# An antibody Fv against a clostridial DUF86 protein

Our target was a DUF86 domain-containing protein from Clostridia, possibly just one domain of it. The site centred on the loop from Gly115 to Pro118, flanked by helical residues including Glu113, Glu120 and Arg123, with Leu96, Leu97 and Arg171 nearby.

Target sequence: MGPAGTCNYSPRLVQLCPGHFYRLGRVIVTASRIDLVRLTAKISDIEECLGILRGYAGYVDEQFLENAEAVRSARYTFIVLVEAAVNIAMHLCARLLRQAPATYAESFEMLAEHGFLPAELARRLAQMVGFRNLLVHGYEKIDDRRMLKVTREDLGDLELYLAAIREVLAREKGNHGQRR

Starting Fv: VH: DVQLQESGPSLVKPSQTLSLTCSVTGDSGSRLAWSWIRKFPGNRLEYMGYVNILESTYYNPSLKSRISITRDTSKNQYYLDLNSVTTEDTATYYCANLVRSYWGQGTLVTVSA VL: DIVLTQSPATLSVTPGNSVSLSCRASQSVRSAIHWYQQKSHESPRLLIKYANERVSGIPSRFRGRGRGTRFRLSINSVETEDFGMYFCQQSAQFLATFGGGTKLEIK

Predicted starting complex, target first:
Amino acid sequence: MGPAGTCNYSPRLVQLCPGHFYRLGRVIVTASRIDLVRLTAKISDIEECLGILRGYAGYVDEQFLENAEAVRSARYTFIVLVEAAVNIAMHLCARLLRQAPATYAESFEMLAEHGFLPAELARRLAQMVGFRNLLVHGYEKIDDRRMLKVTREDLGDLELYLAAIREVLAREKGNHGQRR
Amino acid sequence: DVQLQESGPSLVKPSQTLSLTCSVTGDSGSRLAWSWIRKFPGNRLEYMGYVNILESTYYNPSLKSRISITRDTSKNQYYLDLNSVTTEDTATYYCANLVRSYWGQGTLVTVSA
Amino acid sequence: DIVLTQSPATLSVTPGNSVSLSCRASQSVRSAIHWYQQKSHESPRLLIKYANERVSGIPSRFRGRGRGTRFRLSINSVETEDFGMYFCQQSAQFLATFGGGTKLEIK
């Protein structure tokens, strides 16, 4: 259910949620443990952010560094990008792993421990959270060259992340349609 | 507080299937991905593959035609099956989670006629 | 596959002296190299994670460094309990791979 129709799922009362069914002798598609609509929207958000940031990666240094609008747009877009990636990771941790990471960075590390991401990818995504935190809380101290370097060198990690997430979604859809 | 114990036969004949079990105890281990890793007599380590809570697997391409890693979540057990073994499959077999650095004690399996 | 090449294969050292072990990756693994010690009849013991992060409880004489394709493990003032096998392992991909190992032995 969306925001207005939040489902109160109880482990003891499997049939409390509207639209969730279990039938003997016939497979009925039940709601996935994960919110596919939400995750698809977050994937689209990430793809849009990557497109914008790749545009800035192609600037020559002065073109970017002397353009306050480009710098501000890149900073905001990176914040949105990382938050969307964290939102996906937190959702998977809660729904598939039934764990609540204490930090945004821990959400990626938890996915690696559970075999959804390679460990180095999770480590680098956690480092992006660190840079996002600097952009949110430590403005005026951020080197604009570092923002430009991130657009040039680190966006491939988000492409790998999306590939891993799409694999998880495909597996969950298959499990959902075959049983439950 | 996660504990791992490999079990299975210590001797397997060539052409047979090597089958091992990893038993995991401790509350935090039931949702982790679990890997199989082997150490050959010359001290070379080889990563074999893993299975995760969604039963998704990853296998070393060099073993892909012969390996199966499965799980029984209700027993918190994880299984390695390696088909068509030869004497070159003689090794100490470990179950492990490399991210958490959990390793079992290992079990030596000898493949010989 | 990412191939890890360790050198030397065997390193003989008098206790009290310092040594350095090499691990070379066939392609960049950035900082995703981990160092293990394995003594006879024991499971591998993680010493250093992510090239330079010493695991809690590991003596400060162990130090890792490197990035990209070239990595080293240094042991300052080798002690008698340090003899054994040392392996590097990469975690840049789902397929973990290990180096061939360096045997550290008493000279």

Every structure and binding outcome here was computed by a predictive model, not measured. Binder residues carry H: or L: for the heavy or light chain, numbered sequentially along each; unprefixed residues are the target's. Each variant was built on the baseline, the best design so far.

## H:Asn52 to Ala, L:Phe94 to Leu

H:Asn52 rested against Phe116, while L:Phe94 covered Phe116, Leu117 and Pro118. Once both were replaced, the predicted interaction weakened sharply. No reliable pose emerged, perhaps because smaller side chains left this hydrophobic loop poorly covered.

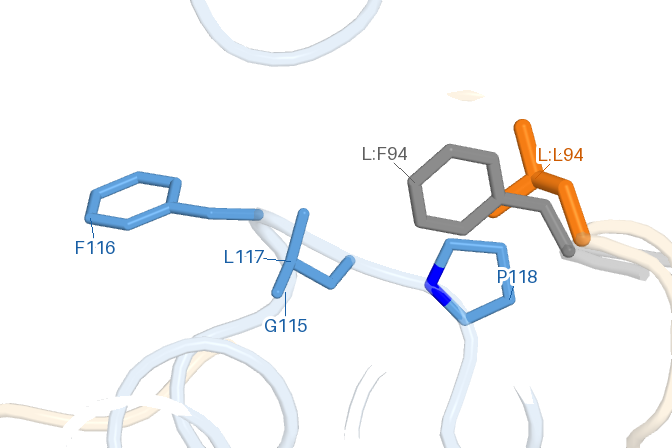
L:Phe94 to Leu, overlaid on the earlier pose beside Phe116, Leu117 and Pro118, with the old side chain gray, the new orange and the target blue. These views use one predicted model apiece and draw its polar contacts as dashes; only those that persist from model to model count as bonds in the text.

## H:Arg100 to Phe, L:Arg30 to Gln

H:Arg100 formed a salt bridge with Glu113; L:Arg30 formed one with Asp157 but lay near the like-charged Arg124. Modelling these replacements suggested poorer binding. Both bridges vanished, as did backbone hydrogen bonds to Glu113 and Ala119. H:Phe100 found no stable partner, plausibly because a ring cannot balance a carboxylate.

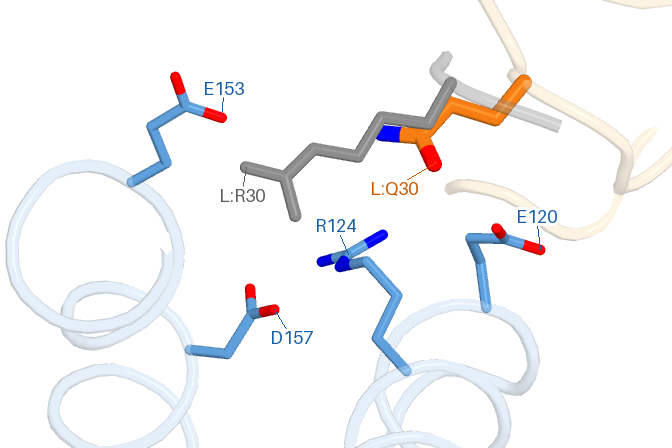
L:Arg30 to Gln, with Glu120, Arg124 and Asp157.

## H:Ser56 to Thr, L:Ala92 to Phe

H:Ser56 grazed Arg171, and L:Ala92 brushed Pro118 and Glu120. This variant's computed interaction gained strength, making it the baseline. H:Thr56 stayed peripheral, while L:Phe92 lay against Glu120, so added buried surface may have helped.

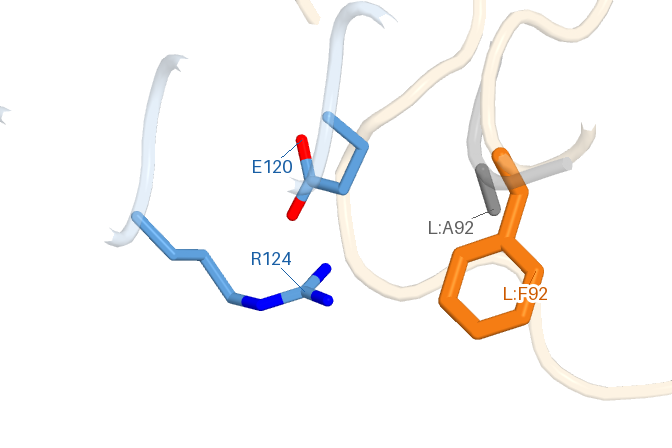
L:Ala92 to Phe, with Glu120 and Arg124.

## H:Arg100 to Lys, H:Ser101 to Asp, L:Arg30 to Gly, L:Ser31 to Ala

The arginines bridged to Glu113 and Asp157, respectively. H:Ser101 had no lasting contact, and L:Ser31 skimmed Glu120 and Arg123. With these replacements, binding was expected to weaken. H:Lys100 kept its bridge, but L:Gly30 lost contact, H:Ala33 lost its backbone bond to Glu113, and L:Phe94 left Phe116. Possibly H:Asp101, though not touching the target, disturbed its own loop.

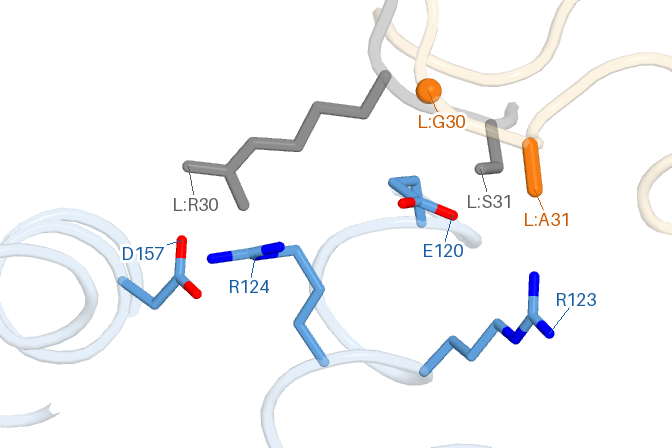
L:Arg30 to Gly and L:Ser31 to Ala, with Glu120, Arg123, Arg124 and Asp157.

## L:Arg30 to Gly, L:Gln93 to Gly

L:Arg30 still sat between Asp157 and Arg124, and L:Gln93 just reached Pro118. Once the glycines were introduced, the predicted interaction strengthened, and both were carried forward. The Asp157 bridge went, but so did the like-charge pairing with Arg124. Although L:Phe94 left Phe116, H:Asn52 settled against it, and H:Leu54 gained packing and a backbone hydrogen bond with Arg171. Added flexibility may have let the Fv reseat.

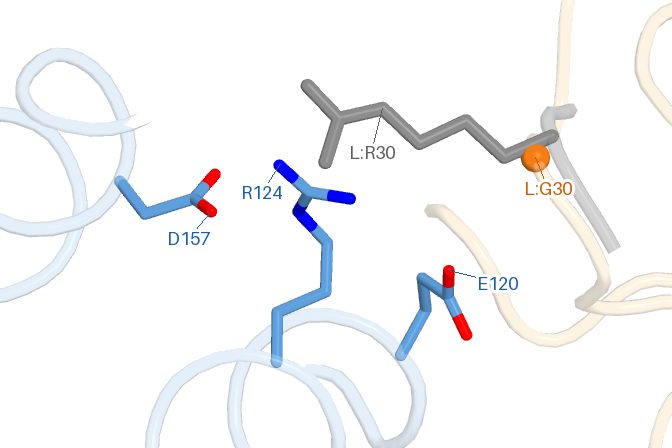
L:Arg30 to Gly, with Glu120, Arg124 and Asp157.

## H:Arg31 to Tyr, H:Arg100 to Lys, L:Ser31 to Glu, L:Ala32 to Gly

H:Arg31 lay against Leu97 and the similarly positive Arg98, and H:Arg100 paired with Glu113. L:Ser31 brushed Glu120, which L:Ala32 touched more fully. The calculation suggested better binding, and this became the baseline.

H:Tyr31 kept the Leu97 contact without the charge repulsion, and H:Lys100 preserved its bridge. L:Glu31 paired with Arg123 and, like L:Gly32, made a backbone hydrogen bond to Glu120, although L:Phe92 eased away. L:Ser91 added a backbone bond to Ala119, and H:Ile53 met Phe116. Less repulsion and a closer backbone fit may both have contributed.

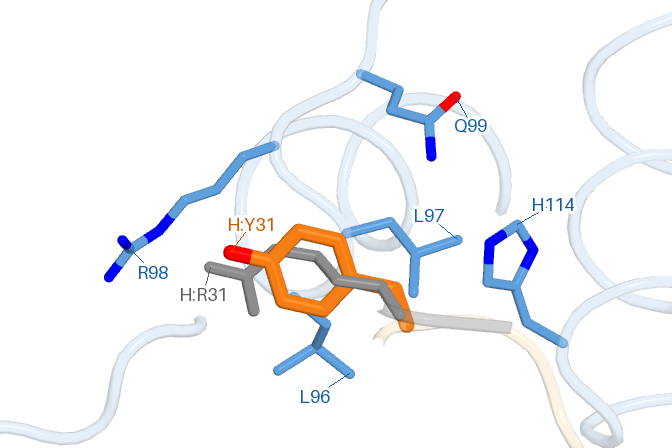
H:Arg31 to Tyr, with Leu96, Leu97 and Arg98.

## L:Tyr50 to Trp, L:Phe94 to Lys

L:Tyr50 hydrogen-bonded to the Ala119 backbone and leaned on Arg123; L:Phe94 covered Leu117 and Pro118. This variant lost a great deal of predicted strength. L:Trp50 packed there without the hydrogen bond, L:Lys94 scarcely reached Pro118, and L:Glu31 lost its bond to Glu120. Losing the hydroxyl and putting charge beside a nonpolar patch were both plausible costs.

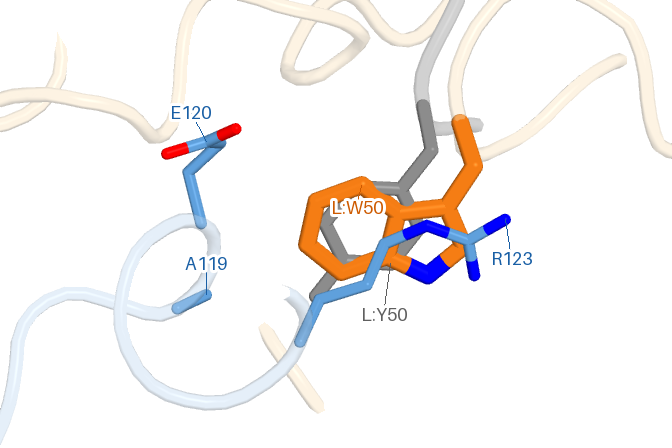
L:Tyr50 to Trp, with Ala119, Glu120 and Arg123.

## H:Thr56 to Asp, H:Val99 to Ser, L:Ser91 to Tyr, L:Phe94 to Ile

H:Thr56 grazed Arg171, and H:Val99 touched Ala112 and Glu113. L:Ser91 bonded backbone to backbone with Ala119 and Glu120, while L:Phe94 covered Leu117 and Pro118. With all four replaced, binding was expected to weaken greatly. The model could not place the Fv reliably; tyrosine may have crowded a close backbone approach while the hydrophobic contacts shrank.

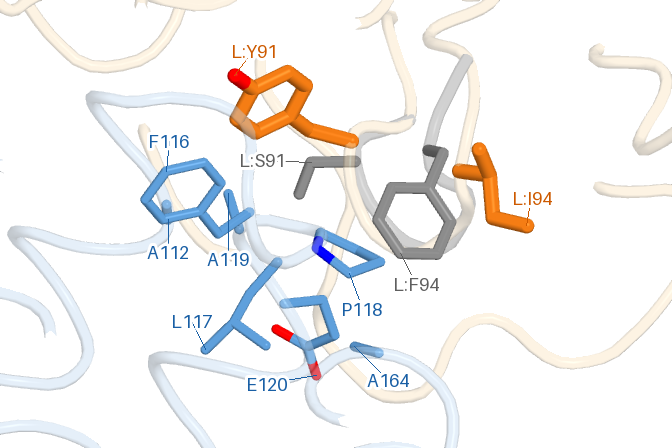
L:Ser91 to Tyr and L:Phe94 to Ile, overlaid on the earlier pose beside Leu117, Pro118, Ala119 and Glu120.

## H:Ala33 to Phe, H:Tyr50 to Leu, H:Ile53 to Val, H:Glu55 to Lys

H:Ala33 and H:Tyr50 hydrogen-bonded to the backbones of Glu113 and Gly115, respectively. H:Ile53 touched Phe116, and H:Glu55 skimmed Arg171. Once these changes were made, the modelled interaction weakened markedly. H:Phe33 packed along the site without its backbone bond, and H:Leu50 lost contact. H:Val53 kept Phe116, while new bonds from H:Lys55 to Arg171 and H:Asn52 to Gly115 apparently could not compensate.

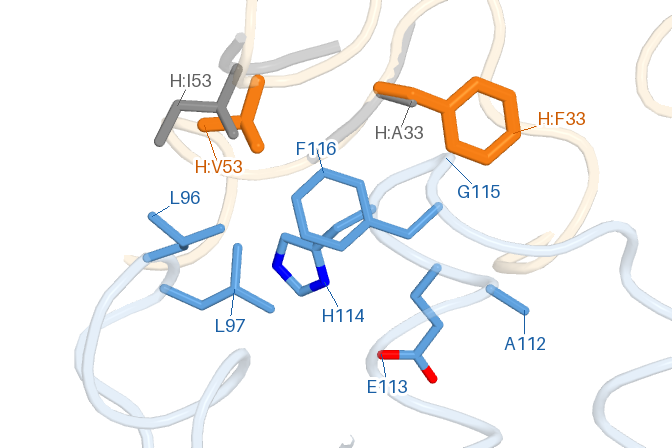
H:Ala33 to Phe and H:Ile53 to Val, with Glu113, His114, Gly115 and Phe116.

## H:Tyr31 to Arg, H:Leu54 to His, H:Glu55 to Arg, H:Val99 to Phe

H:Tyr31 touched Leu97, and H:Leu54 nestled among Leu96, Phe116, Val168 and Arg171. H:Glu55 skimmed Arg171; H:Val99 met Ala112 and Glu113. The prediction suggested poorer binding. Yet H:His54 added a hydrogen bond to Glu172, H:Arg55 bonded through backbone to Arg171, and H:Phe99 spread further. H:Arg31's loss of Leu97, or a polar histidine in a greasy pocket, may have outweighed those additions.

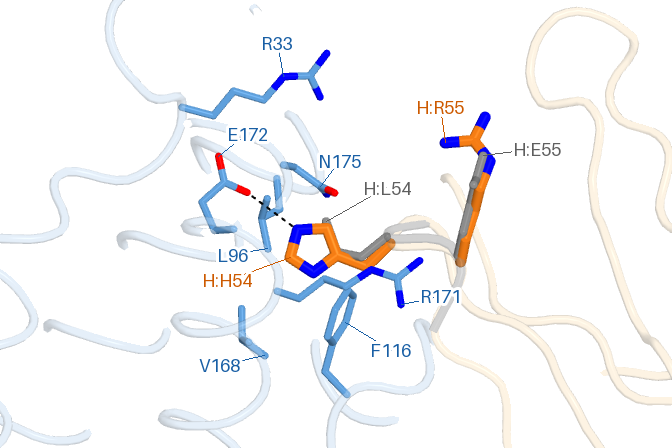
H:Leu54 to His and H:Glu55 to Arg, with Leu96, Phe116, Val168, Arg171 and Glu172.

## L:Glu31 to Gly, L:Phe92 to Ser

L:Glu31 bridged to Arg123 and bonded to Glu120; L:Phe92 by now only brushed Pro118 and Glu120. This variant roughly kept the baseline's predicted strength and was not adopted. L:Gly31 retained the backbone bond and L:Ser92 remained marginal, suggesting that neither original side chain was essential here.

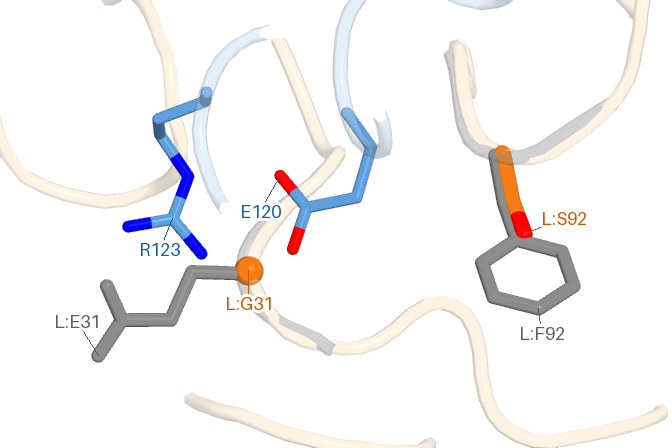
L:Glu31 to Gly and L:Phe92 to Ser, with Glu120 and Arg123.

## L:Glu31 to Lys, L:Phe92 to Trp

These replacements again targeted the Arg123 partner and the ring near Glu120. With both applied, binding was expected to persist about unchanged, so the baseline stood. L:Lys31 kept the backbone bond despite facing Arg123's like charge, and L:Ser91 lost its bond to Ala119. L:Trp92 lay against Glu120 and Arg124, perhaps offsetting those costs.

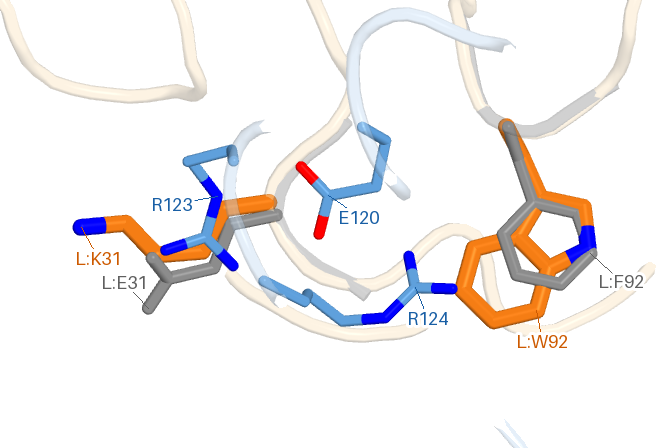
L:Glu31 to Lys and L:Phe92 to Trp, with Glu120, Arg123 and Arg124.

## H:Tyr31 to Phe, L:Gly93 to Val

H:Tyr31 rested on Leu97, and L:Gly93 just reached Pro118. Once they were replaced, the predicted interaction weakened drastically. H:Phe31 left Leu97, and H:Asn52 and H:Ile53 left Phe116, although L:Phe94 regained it. L:Val93 stayed marginal, but its branched side chain may have restricted the loop. The contacts did not fully explain so large a fall.

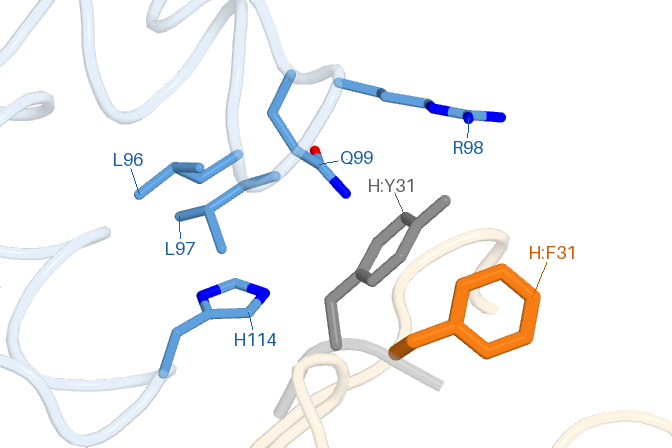
H:Tyr31 to Phe, with Leu96, Leu97 and His114.

## H:Lys100 to Arg, L:Glu31 to Ala

H:Lys100 paired with Glu113, and L:Glu31 with Arg123. Modelling suggested essentially unchanged binding, leaving the baseline in place. H:Arg100 kept its bridge, while L:Ala31 retained only the backbone bond to Glu120, again implying that the Arg123 bridge was dispensable.

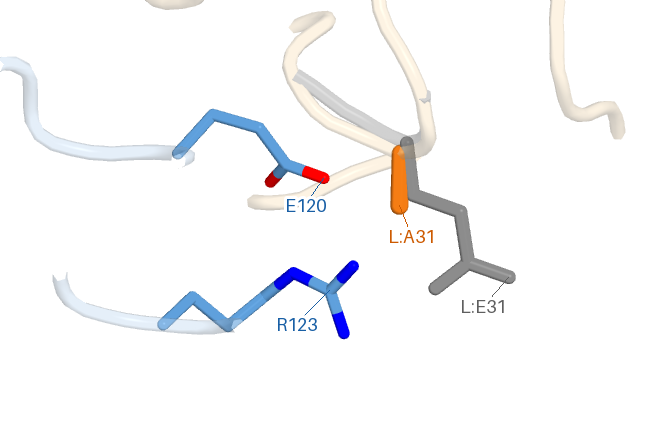
L:Glu31 to Ala, with Glu120 and Arg123.

## The resulting design and what the target asked for

The best design carried H:Tyr31, H:Thr56, H:Lys100, L:Gly30, L:Glu31, L:Gly32, L:Phe92 and L:Gly93. It was predicted to bind far better than the start, with a confidently modelled interface.

Final Fv: VH: DVQLQESGPSLVKPSQTLSLTCSVTGDSGSYLAWSWIRKFPGNRLEYMGYVNILETTYYNPSLKSRISITRDTSKNQYYLDLNSVTTEDTATYYCANLVKSYWGQGTLVTVSA VL: DIVLTQSPATLSVTPGNSVSLSCRASQSVGEGIHWYQQKSHESPRLLIKYANERVSGIPSRFRGRGRGTRFRLSINSVETEDFGMYFCQQSFGFLATFGGGTKLEIK

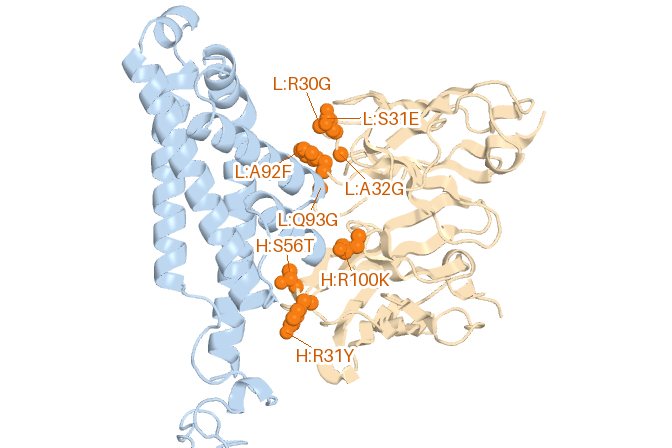
The final complex, with the target pale blue, the binder pale orange and side chains differing from the start as orange spheres.

Replacements always came in groups, so individual preferences remained inferences. The predictions favored a close fit along the target's backbone from Glu113 to Glu120: small residues at H:33, L:32 and L:91, hydrogen bonds from H:Asn97 and both chains' Tyr50, and glycines at L:30 and L:93. Glu113 suited lysine or arginine at H:100. The nonpolar surfaces suited H:Tyr31 on Leu97, H:Asn52, H:Ile53 and H:Leu54 around Phe116, and L:Phe94 on Leu117 and Pro118. L:31 and L:92 tolerated varied side chains.

The predictions argued against replacing L:Phe94, putting bulky rings where backbones met, removing those tyrosine hydroxyls, and placing arginine at H:31, near the target's Arg98.